User: How can a small helical binder cover a surface where greasy side chains sit among polar and charged ones, without burying a group that would rather stay in water? The target is a DUF2249 domain-containing protein from Gammaproteobacteria, and the binder has 87 residues.

Target: MGEVLLDVSALEAPEPLQRAIEAALALREGQYLRMHHRMRPVHLYPWLASEGFASDTRRHGEDCEVFIWRQDDTPAQRAAEAAASALPHWRE

Starting binder: SEEEIRFKVKVGYKVAMIEARAGIEELLEKGADEEEIERLKEEGIRRFRRKFAKKKNPKYREFAEEAIEKFRKSFKELYEELKRAHR

Modelled complex:
């Protein structure tokens, strides 16, 4: 399985950002990161794009679920999008 | 291990640069002066240094200070880049 789980919902800033970056950099071929977060990590998105990662942010109750994978890793993208499709899009 | 320490400091540096970009963009939007930009830089350095200040292995502080030197240069370059784009 290519899913890497990370729950940062109990952490205070800037710890979620640090943990997300650590996990993203550790992704191997075929893996995607599934991150549970209390809010959208708005400062992470530009960094992800600049470093060659793609993401999909979904709603999970009152929290969000952020899926992250290496942009050109097609197996990881397919797996991440399949998992994300079970969740509604984040409203804003 | 020394390699683990380097990785942790490297990630901390990346976080500091993300925070720097966001802060510079906010200050430029508000028309802040150079003194406010300098304060942002020094505050970022203080937060970064504090992150590793109490680690048992002294290599954390050693590598953090090396990263701070790199941060000072990169902050200046980033500020000049963003200021140019803001005009």
């Amino acid at each position: 399985m290519g899913e890497v789980l990370l729950d940062v919902s109990a952490l205070e800033a800037p710890e979620p950002l640090q943990r997300a970056i650590e996990a993203a950099l550790a992704l191997r071929e075929g893996q995607y990161l599934r991150m549970h977060h209390r809010m959208r990590p708005v400062h992470l998105y530009p960094w992800l794009a600049s470093e060659g990662f793609a993401s999909d942010t979904r709603r999970h109750g009152e929290d969000c679920e952020v899926f992250i994978w290496r942009q050109d890793d097609t197996p990881a993208q397919r797996a991440a999008e399949a998992a994300a499709s079970a969740l509604p899009h984040w409203r804003e | 291990s020394e390699e683990e320490i380097r990785f942790k400091v490297k990630v901390g540096y990346k976080v500091a640069m993300i925070e720097a970009r966001a802060g510079i963009e906010e200050l430029l939007e508000k028309g802040a002066d150079e003194e406010e930009i300098e304060r942002l830089k020094e505050e970022g350095i203080r937060r970064f240094r504090r992150k590793f200040a109490k680690k048992k292995n002294p290599k954390y502080r050693e590598f953090a200070e090396e990263a701070i030197e790199k941060f000072r240069k990169s902050f200046k370059e980033l500020y000049e880049e963003l200021k140019r784009a803001h005009r």

Advisor: The starting design lays its first helix across that surface. Binder Phe7, Val11, Lys14, Val15, Ile18 and Ala22 together cover target Leu17, Gln18, Ile21, Glu22, Leu25, His43 and Trp47. Binder Lys8 forms a salt bridge with target Glu22, and binder Lys51, on the second helix, hydrogen-bonds to target Gln18.

Nothing here is measured; the structures and all effects on binding are a model's predictions. Each design is built on and compared with the best so far, called the reference.

User: Binder Ile18 rests against target Leu17, His43 and Trp47. Will Ile18 to Val let the binder engage the target more strongly?

Advisor: Yes, far more strongly in the prediction, and this design becomes the reference. Val18 keeps the same partners. Binder Lys14 gains contact with target Ile21 and a salt bridge to target Glu51, while binder Val11 loses target Ile21. Valine is one carbon smaller, which may let the helix settle more comfortably.

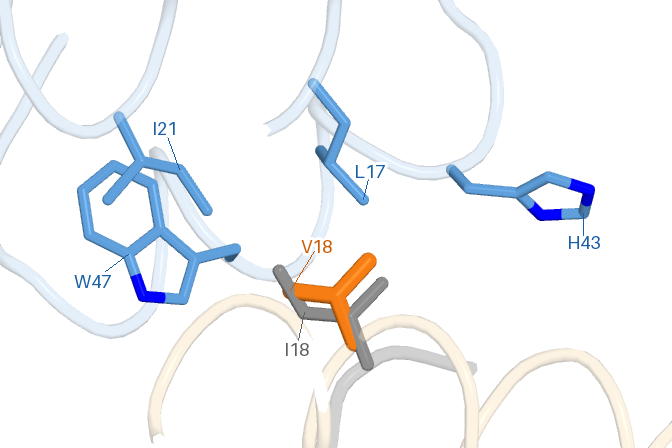
Binder Ile18 to Val, with the old side chain gray, the new one orange, and target Leu17, Ile21, His43 and Trp47 blue. The close-ups each come from a single predicted structure, whose polar contacts are dashed; the description keeps to bonds found in a majority of the models.

User: Two turns back along the helix, binder Val11 lies against target Glu22. Does Val11 to Asn make the association less stable?

Advisor: Yes, it is predicted to be far less stable, so Val11 stays. The model cannot place this binder reliably, leaving no new contacts to read. Asparagine is polar and a poor helix former, so it may spoil both the packing and the helix.

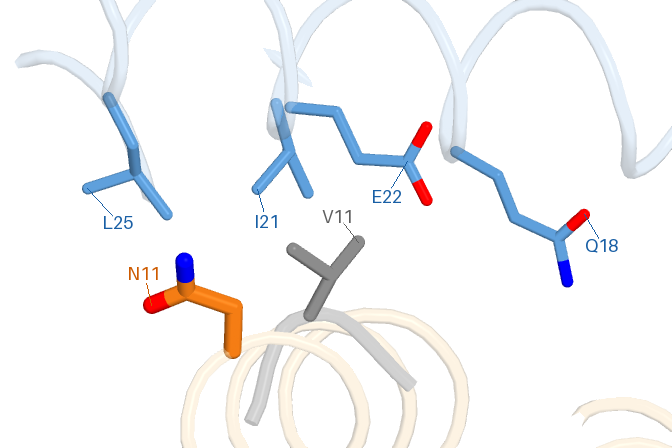
Binder Val11 to Asn, near target Gln18, Ile21, Glu22 and Leu25.

User: Binder Ile68, in the third helix, has no lasting contact with the target. Would you keep the Ile68 to Val design or drop it?

Advisor: Either way; predicted binding hardly shifts, and the reference is unchanged. Valine makes no lasting contact either, and a small trim away from the interface is probably easy to absorb.

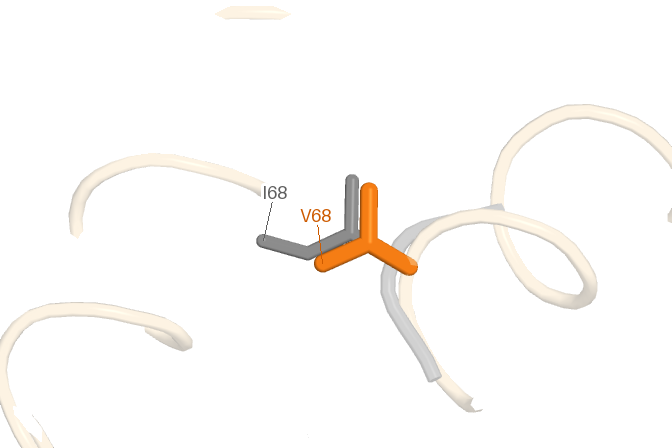
Binder Ile68 to Val, with no target residue close enough to show.

User: Binder Arg21, on the first helix, grazes target Pro46. Will Arg21 to Met strengthen the binder's hold?

Advisor: No, the modelled hold is weaker, so Arg21 stays. Methionine also just brushes Pro46, and binder Val15 loses contact with target Leu17. The missing positive charge or that lost packing could be responsible.

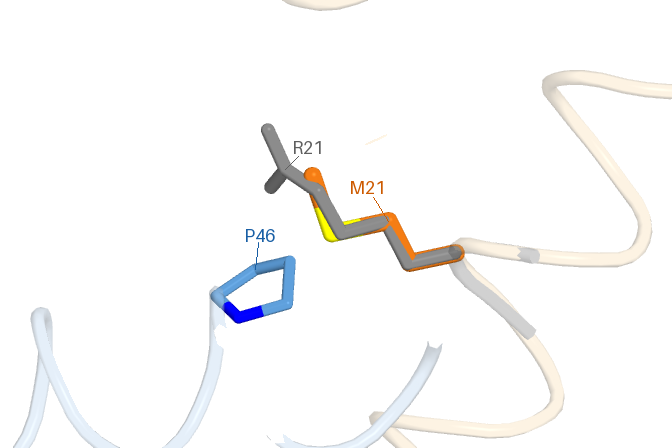
Binder Arg21 to Met, beside target Pro46.

User: Binder Lys10, also on the first helix, only just reaches target Leu25. Does Lys10 to Phe destabilize the complex?

Advisor: Yes, the computed association is less stable, and the swap is set aside. The ring does settle onto Leu25, but binder Lys8 loses its salt bridge to target Glu22, and binder Lys14 loses its contact with Leu25. A rigid ring may win its place by displacing its neighbours.

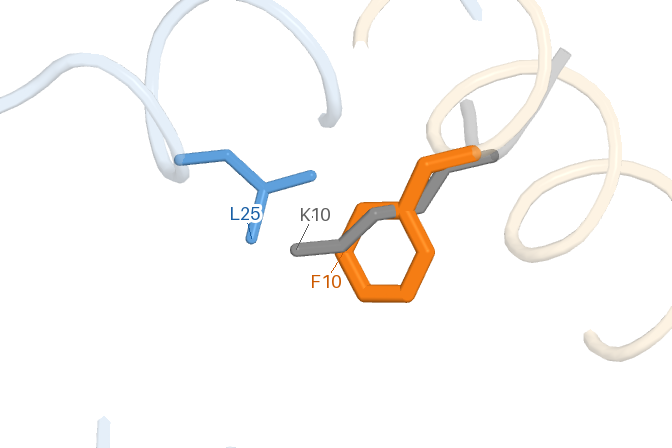
Binder Lys10 to Phe, beside target Leu25.

User: Given that same light touch on target Leu25, would you keep or drop binder Lys10 to Gly?

Advisor: Either would do; expected binding is about the same, and the reference keeps lysine. Glycine has no lasting target contact, and the salt bridge from binder Lys14 to target Glu51 disappears. This suggests that neither that bridge nor the Lys10 side chain contributes much.

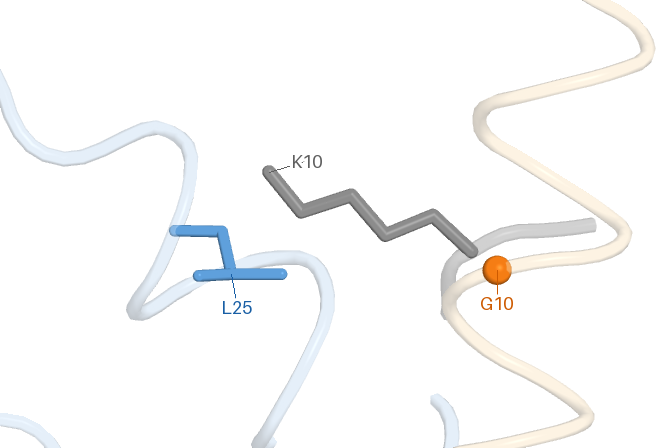
Binder Lys10 to Gly, beside target Leu25.

User: Binder Ala22, further along the first helix, sits against target His43. Will Ala22 to Leu make the binder engage more strongly?

Advisor: No, less strongly by the prediction, so Ala22 stays. Leucine still meets His43, but binder Val18 loses that residue and binder Val15 loses target Leu17. Leucine's forked shape may nudge the helix off those neighbouring contacts.

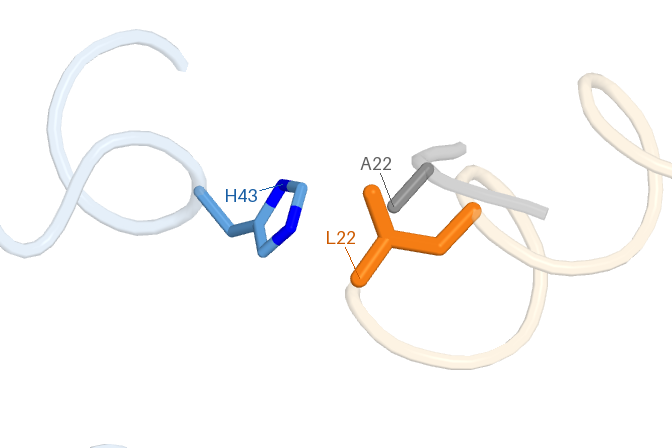
Binder Ala22 to Leu, beside target His43.

User: Back at binder Arg21, which skims target Pro46, does Arg21 to Tyr make the association less stable?

Advisor: Yes, predicted stability falls, and arginine remains. Tyrosine packs more fully against Pro46, as aromatic rings often do with proline, so the contacts do not explain the loss. Like methionine, it removes a positive charge, which may matter more than the packing.

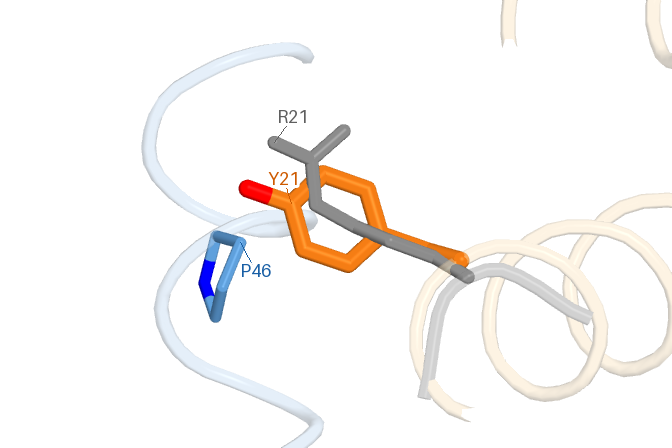
Binder Arg21 to Tyr, beside target Pro46.

User: Binder Lys14, in the middle of the contact face, touches target Ile21, Leu25 and Trp47 and forms a salt bridge with target Glu51. Would you keep or drop Lys14 to Ala?

Advisor: Keep it; predicted binding improves, and this is the new reference. Ala14 retains Ile21 and Trp47, and binder Lys10 now packs against Leu25. The Glu51 bridge goes, as do the links from binder Lys8, Val15 and Lys51 to target Glu22, Leu17 and Gln18, respectively.

Alanine favors a helix and may cover this greasy spot without the cost of confining a long, flexible lysine. Exposed salt bridges compete with water, so losing them may cost little.

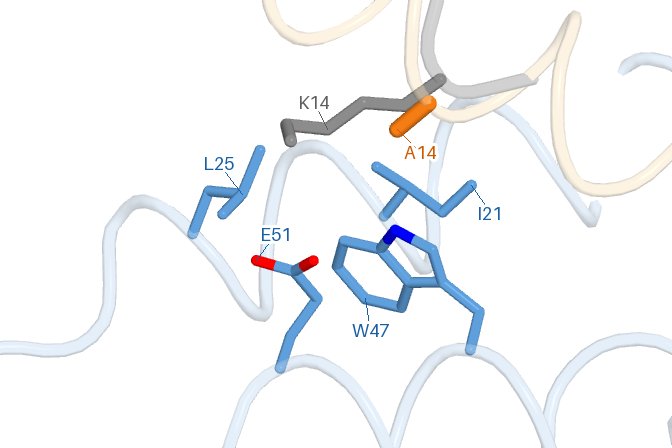
Binder Lys14 to Ala, among target Ile21, Leu25, Trp47 and Glu51.

User: With Ala14 in the binder, its Val18 still meets target Leu17, His43 and Trp47. Will Val18 to Ile give stronger engagement now?

Advisor: No, the model predicts weaker engagement, so Val18 stays. Isoleucine keeps those partners and adds target Ile21, yet an extra contact need not mean a better fit. Valine wins in both backgrounds, which suggests that space here is limited.

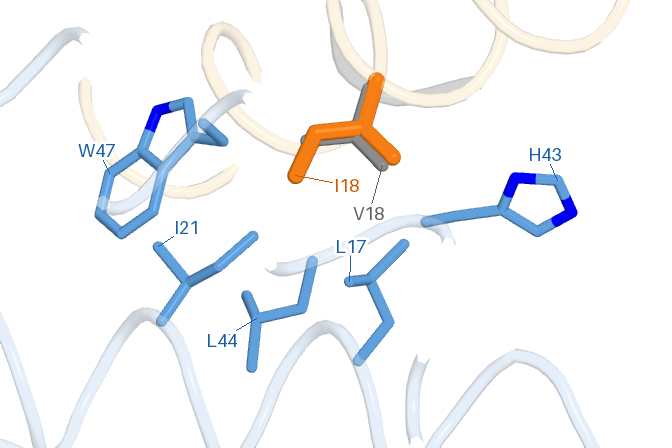
Binder Val18 to Ile, among target Leu17, Ile21, His43, Leu44 and Trp47.

User: Binder Ala22 still leans on target His43. Does Ala22 to Trp make the complex less stable?

Advisor: No, computed stability is about the same, and the reference keeps alanine. Tryptophan lies against His43 and hydrogen-bonds to it. Size alone therefore seems not to explain leucine's result. A flat ring with a hydrogen bond may offset its own bulk, though the two swaps are made on different references.

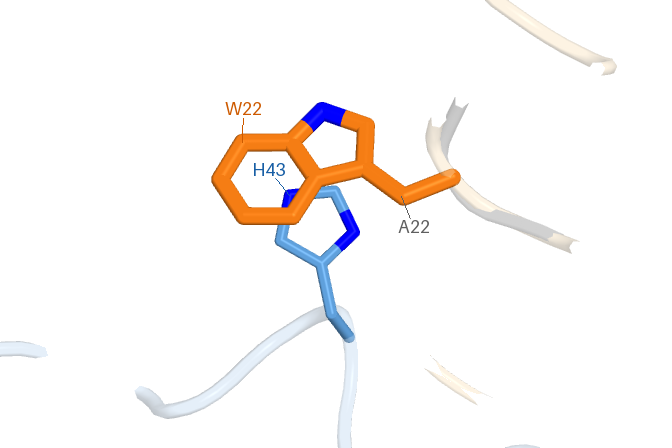
Binder Ala22 to Trp, beside target His43.

User: Binder Lys10 now rests on target Leu25. Would you keep or drop Lys10 to Phe on this reference?

Advisor: Drop it; predicted binding suffers badly. No dependable bound arrangement emerges, so contacts cannot supply the reason. Phenylalanine loses in both backgrounds, hinting that a stiff aromatic ring suits this position poorly despite the leucine opposite.

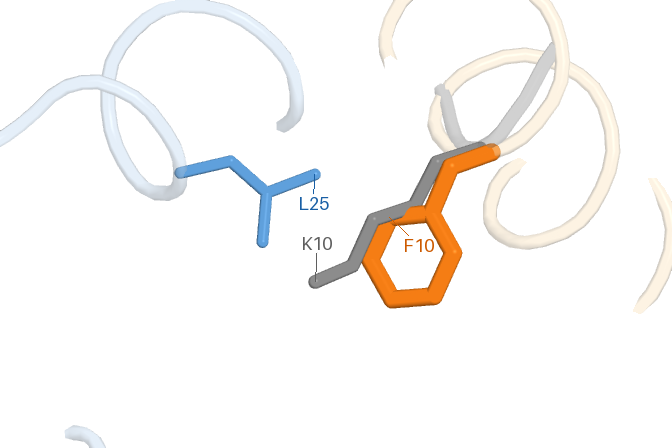
Binder Lys10 to Phe, laid onto the earlier design's pose beside target Leu25.

User: Binder Ala14 touches target Ile21 and Trp47. Will Ala14 to Val let the binder grip more strongly?

Advisor: No, the expected grip is weaker, so Ala14 stays. Valine touches the same residues, leaving the contacts uninformative. It branches right next to the backbone, which may crowd this spot or make the helix less favorable.

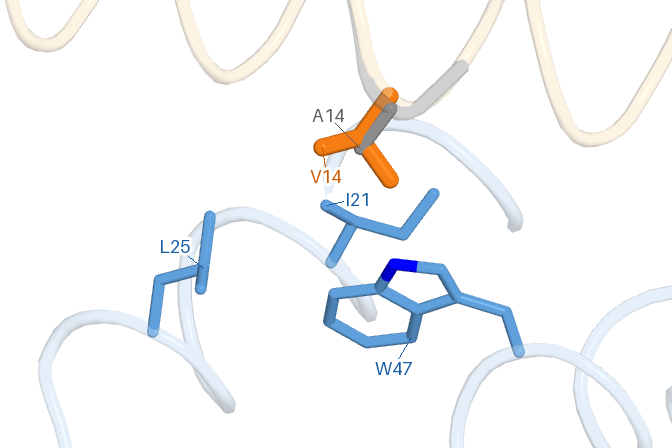
Binder Ala14 to Val, near target Ile21, Leu25 and Trp47.

User: Binder Val18 nestles among target Leu17, His43 and Trp47. Does Val18 to Tyr destabilize the association?

Advisor: Yes, severely in the prediction, and Val18 is retained. The model finds no convincing placement for this design. If isoleucine is already too much for the space, a tyrosine ring probably cannot fit without forcing the helix away.

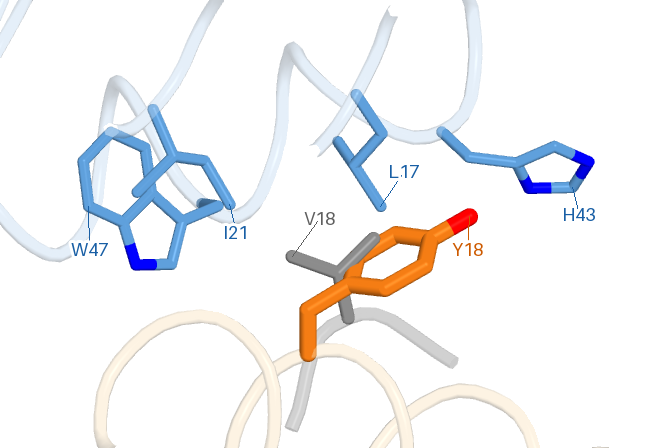
Binder Val18 to Tyr, near target Leu17, Ile21, His43 and Trp47.

User: Returning to binder Lys10 and its contact with target Leu25, would you keep or drop Lys10 to Arg?

Advisor: Either way; modelled binding is about level, so the reference stands. Arginine keeps the Leu25 contact, and binder Lys8 regains its salt bridge to target Glu22 without evident benefit. One long, flexible, positive side chain seems able to stand in for another.

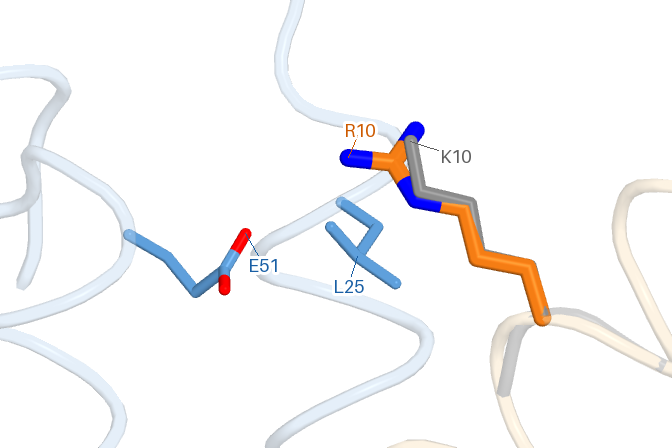
Binder Lys10 to Arg, near target Leu25 and Glu51.

User: Binder Glu42, in the second helix, makes no persistent target contact. Will Glu42 to Arg strengthen engagement?

Advisor: No, the binder is predicted to engage about as strongly, and Glu42 stays. Arginine finds no regular partner on the target either, so the charge reversal is probably too distant to matter.

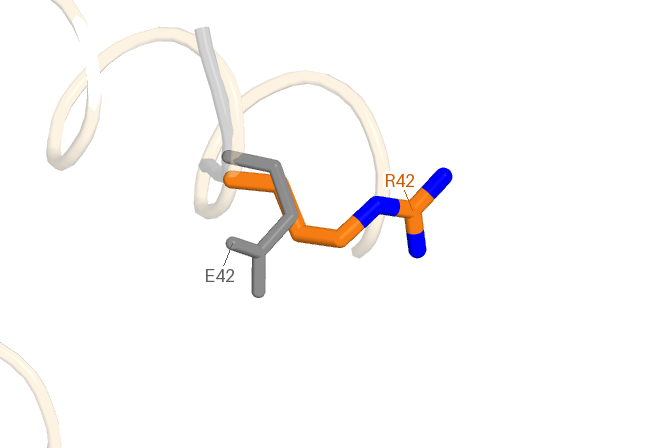
Binder Glu42 to Arg, with no target residue near enough to draw.

User: Does swapping binder Ala14 to Glu, where alanine meets target Ile21 and Trp47, make the association less stable?

Advisor: No, predicted stability is about the same, and alanine remains in the reference. Glutamate keeps both contacts and hydrogen-bonds to Trp47, but brings its negative charge near target Glu51. Those effects may cancel. Unlike valine, it has no branch beside the backbone, which could be why a longer side chain is tolerated.

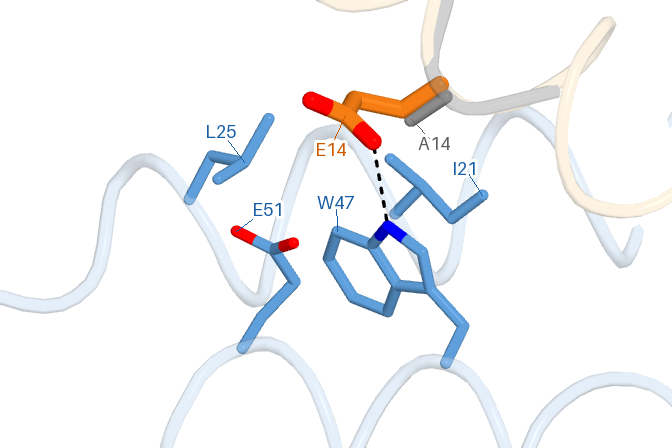
Binder Ala14 to Glu, among target Ile21, Leu25, Trp47 and Glu51.

User: In this reference, binder Arg21 lies against target Pro46. Would you keep or drop Arg21 to Asp?

Advisor: Drop it; computed binding suffers. The short aspartate scarcely reaches Pro46 and reverses the charge. Methionine, tyrosine and aspartate all lack arginine's positive charge, a plausible common cause, although no salt bridge from Arg21 to the target appears to confirm it.

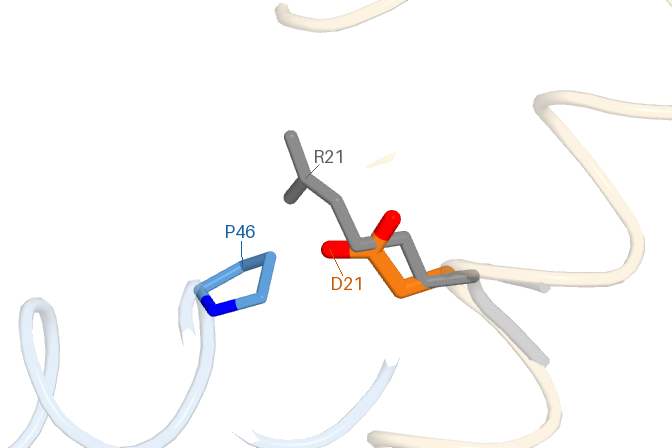
Binder Arg21 to Asp, beside target Pro46.

User: Which design comes out best overall?

Advisor: The one carrying Ile18 to Val and Lys14 to Ala. Its predicted binding is far better than the starting design's, and its interface is modelled with confidence.

Final binder: SEEEIRFKVKVGYAVAMVEARAGIEELLEKGADEEEIERLKEEGIRRFRRKFAKKKNPKYREFAEEAIEKFRKSFKELYEELKRAHR

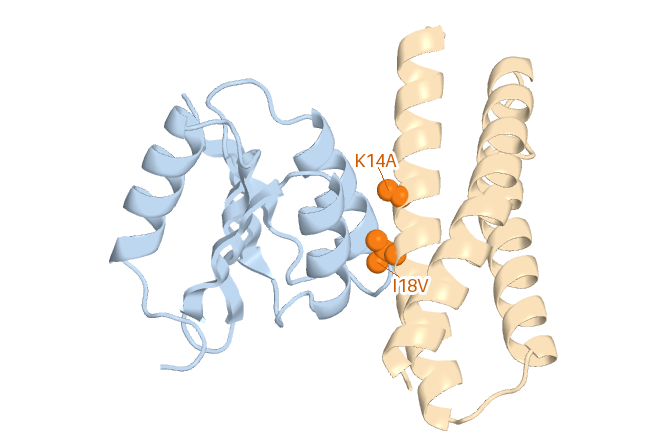
The whole final complex, with the target pale blue, the binder pale orange, and the changed binder side chains, Ala14 and Val18, as orange spheres.

User: What does this target want from a binder?

Advisor: The predictions favor one helix presenting compact, nonpolar side chains at the centre of its contact face. Binder position 18 does best with valine against target Leu17, His43 and Trp47. Position 14 favors alanine against target Ile21 and Trp47, with glutamate about as good. Position 11, against target Glu22, strongly prefers valine to asparagine. Binder Phe7 covers target Glu22 and Leu25, and binder Val15 covers target Gln18, though no swap tests either.

Around that centre, the predictions favor keeping binder Arg21 by target Pro46. Binder position 22 accepts alanine or tryptophan against target His43, and position 10 accepts lysine or arginine by target Leu25, as well as glycine on an earlier reference.

The binder residues they argue against are phenylalanine at 10, asparagine at 11, lysine or valine at 14, isoleucine or tyrosine at 18, methionine, tyrosine or aspartate at 21, and leucine at 22. On this surface, predicted binding seems to depend more on letting the helix sit comfortably than on adding bulk or salt bridges.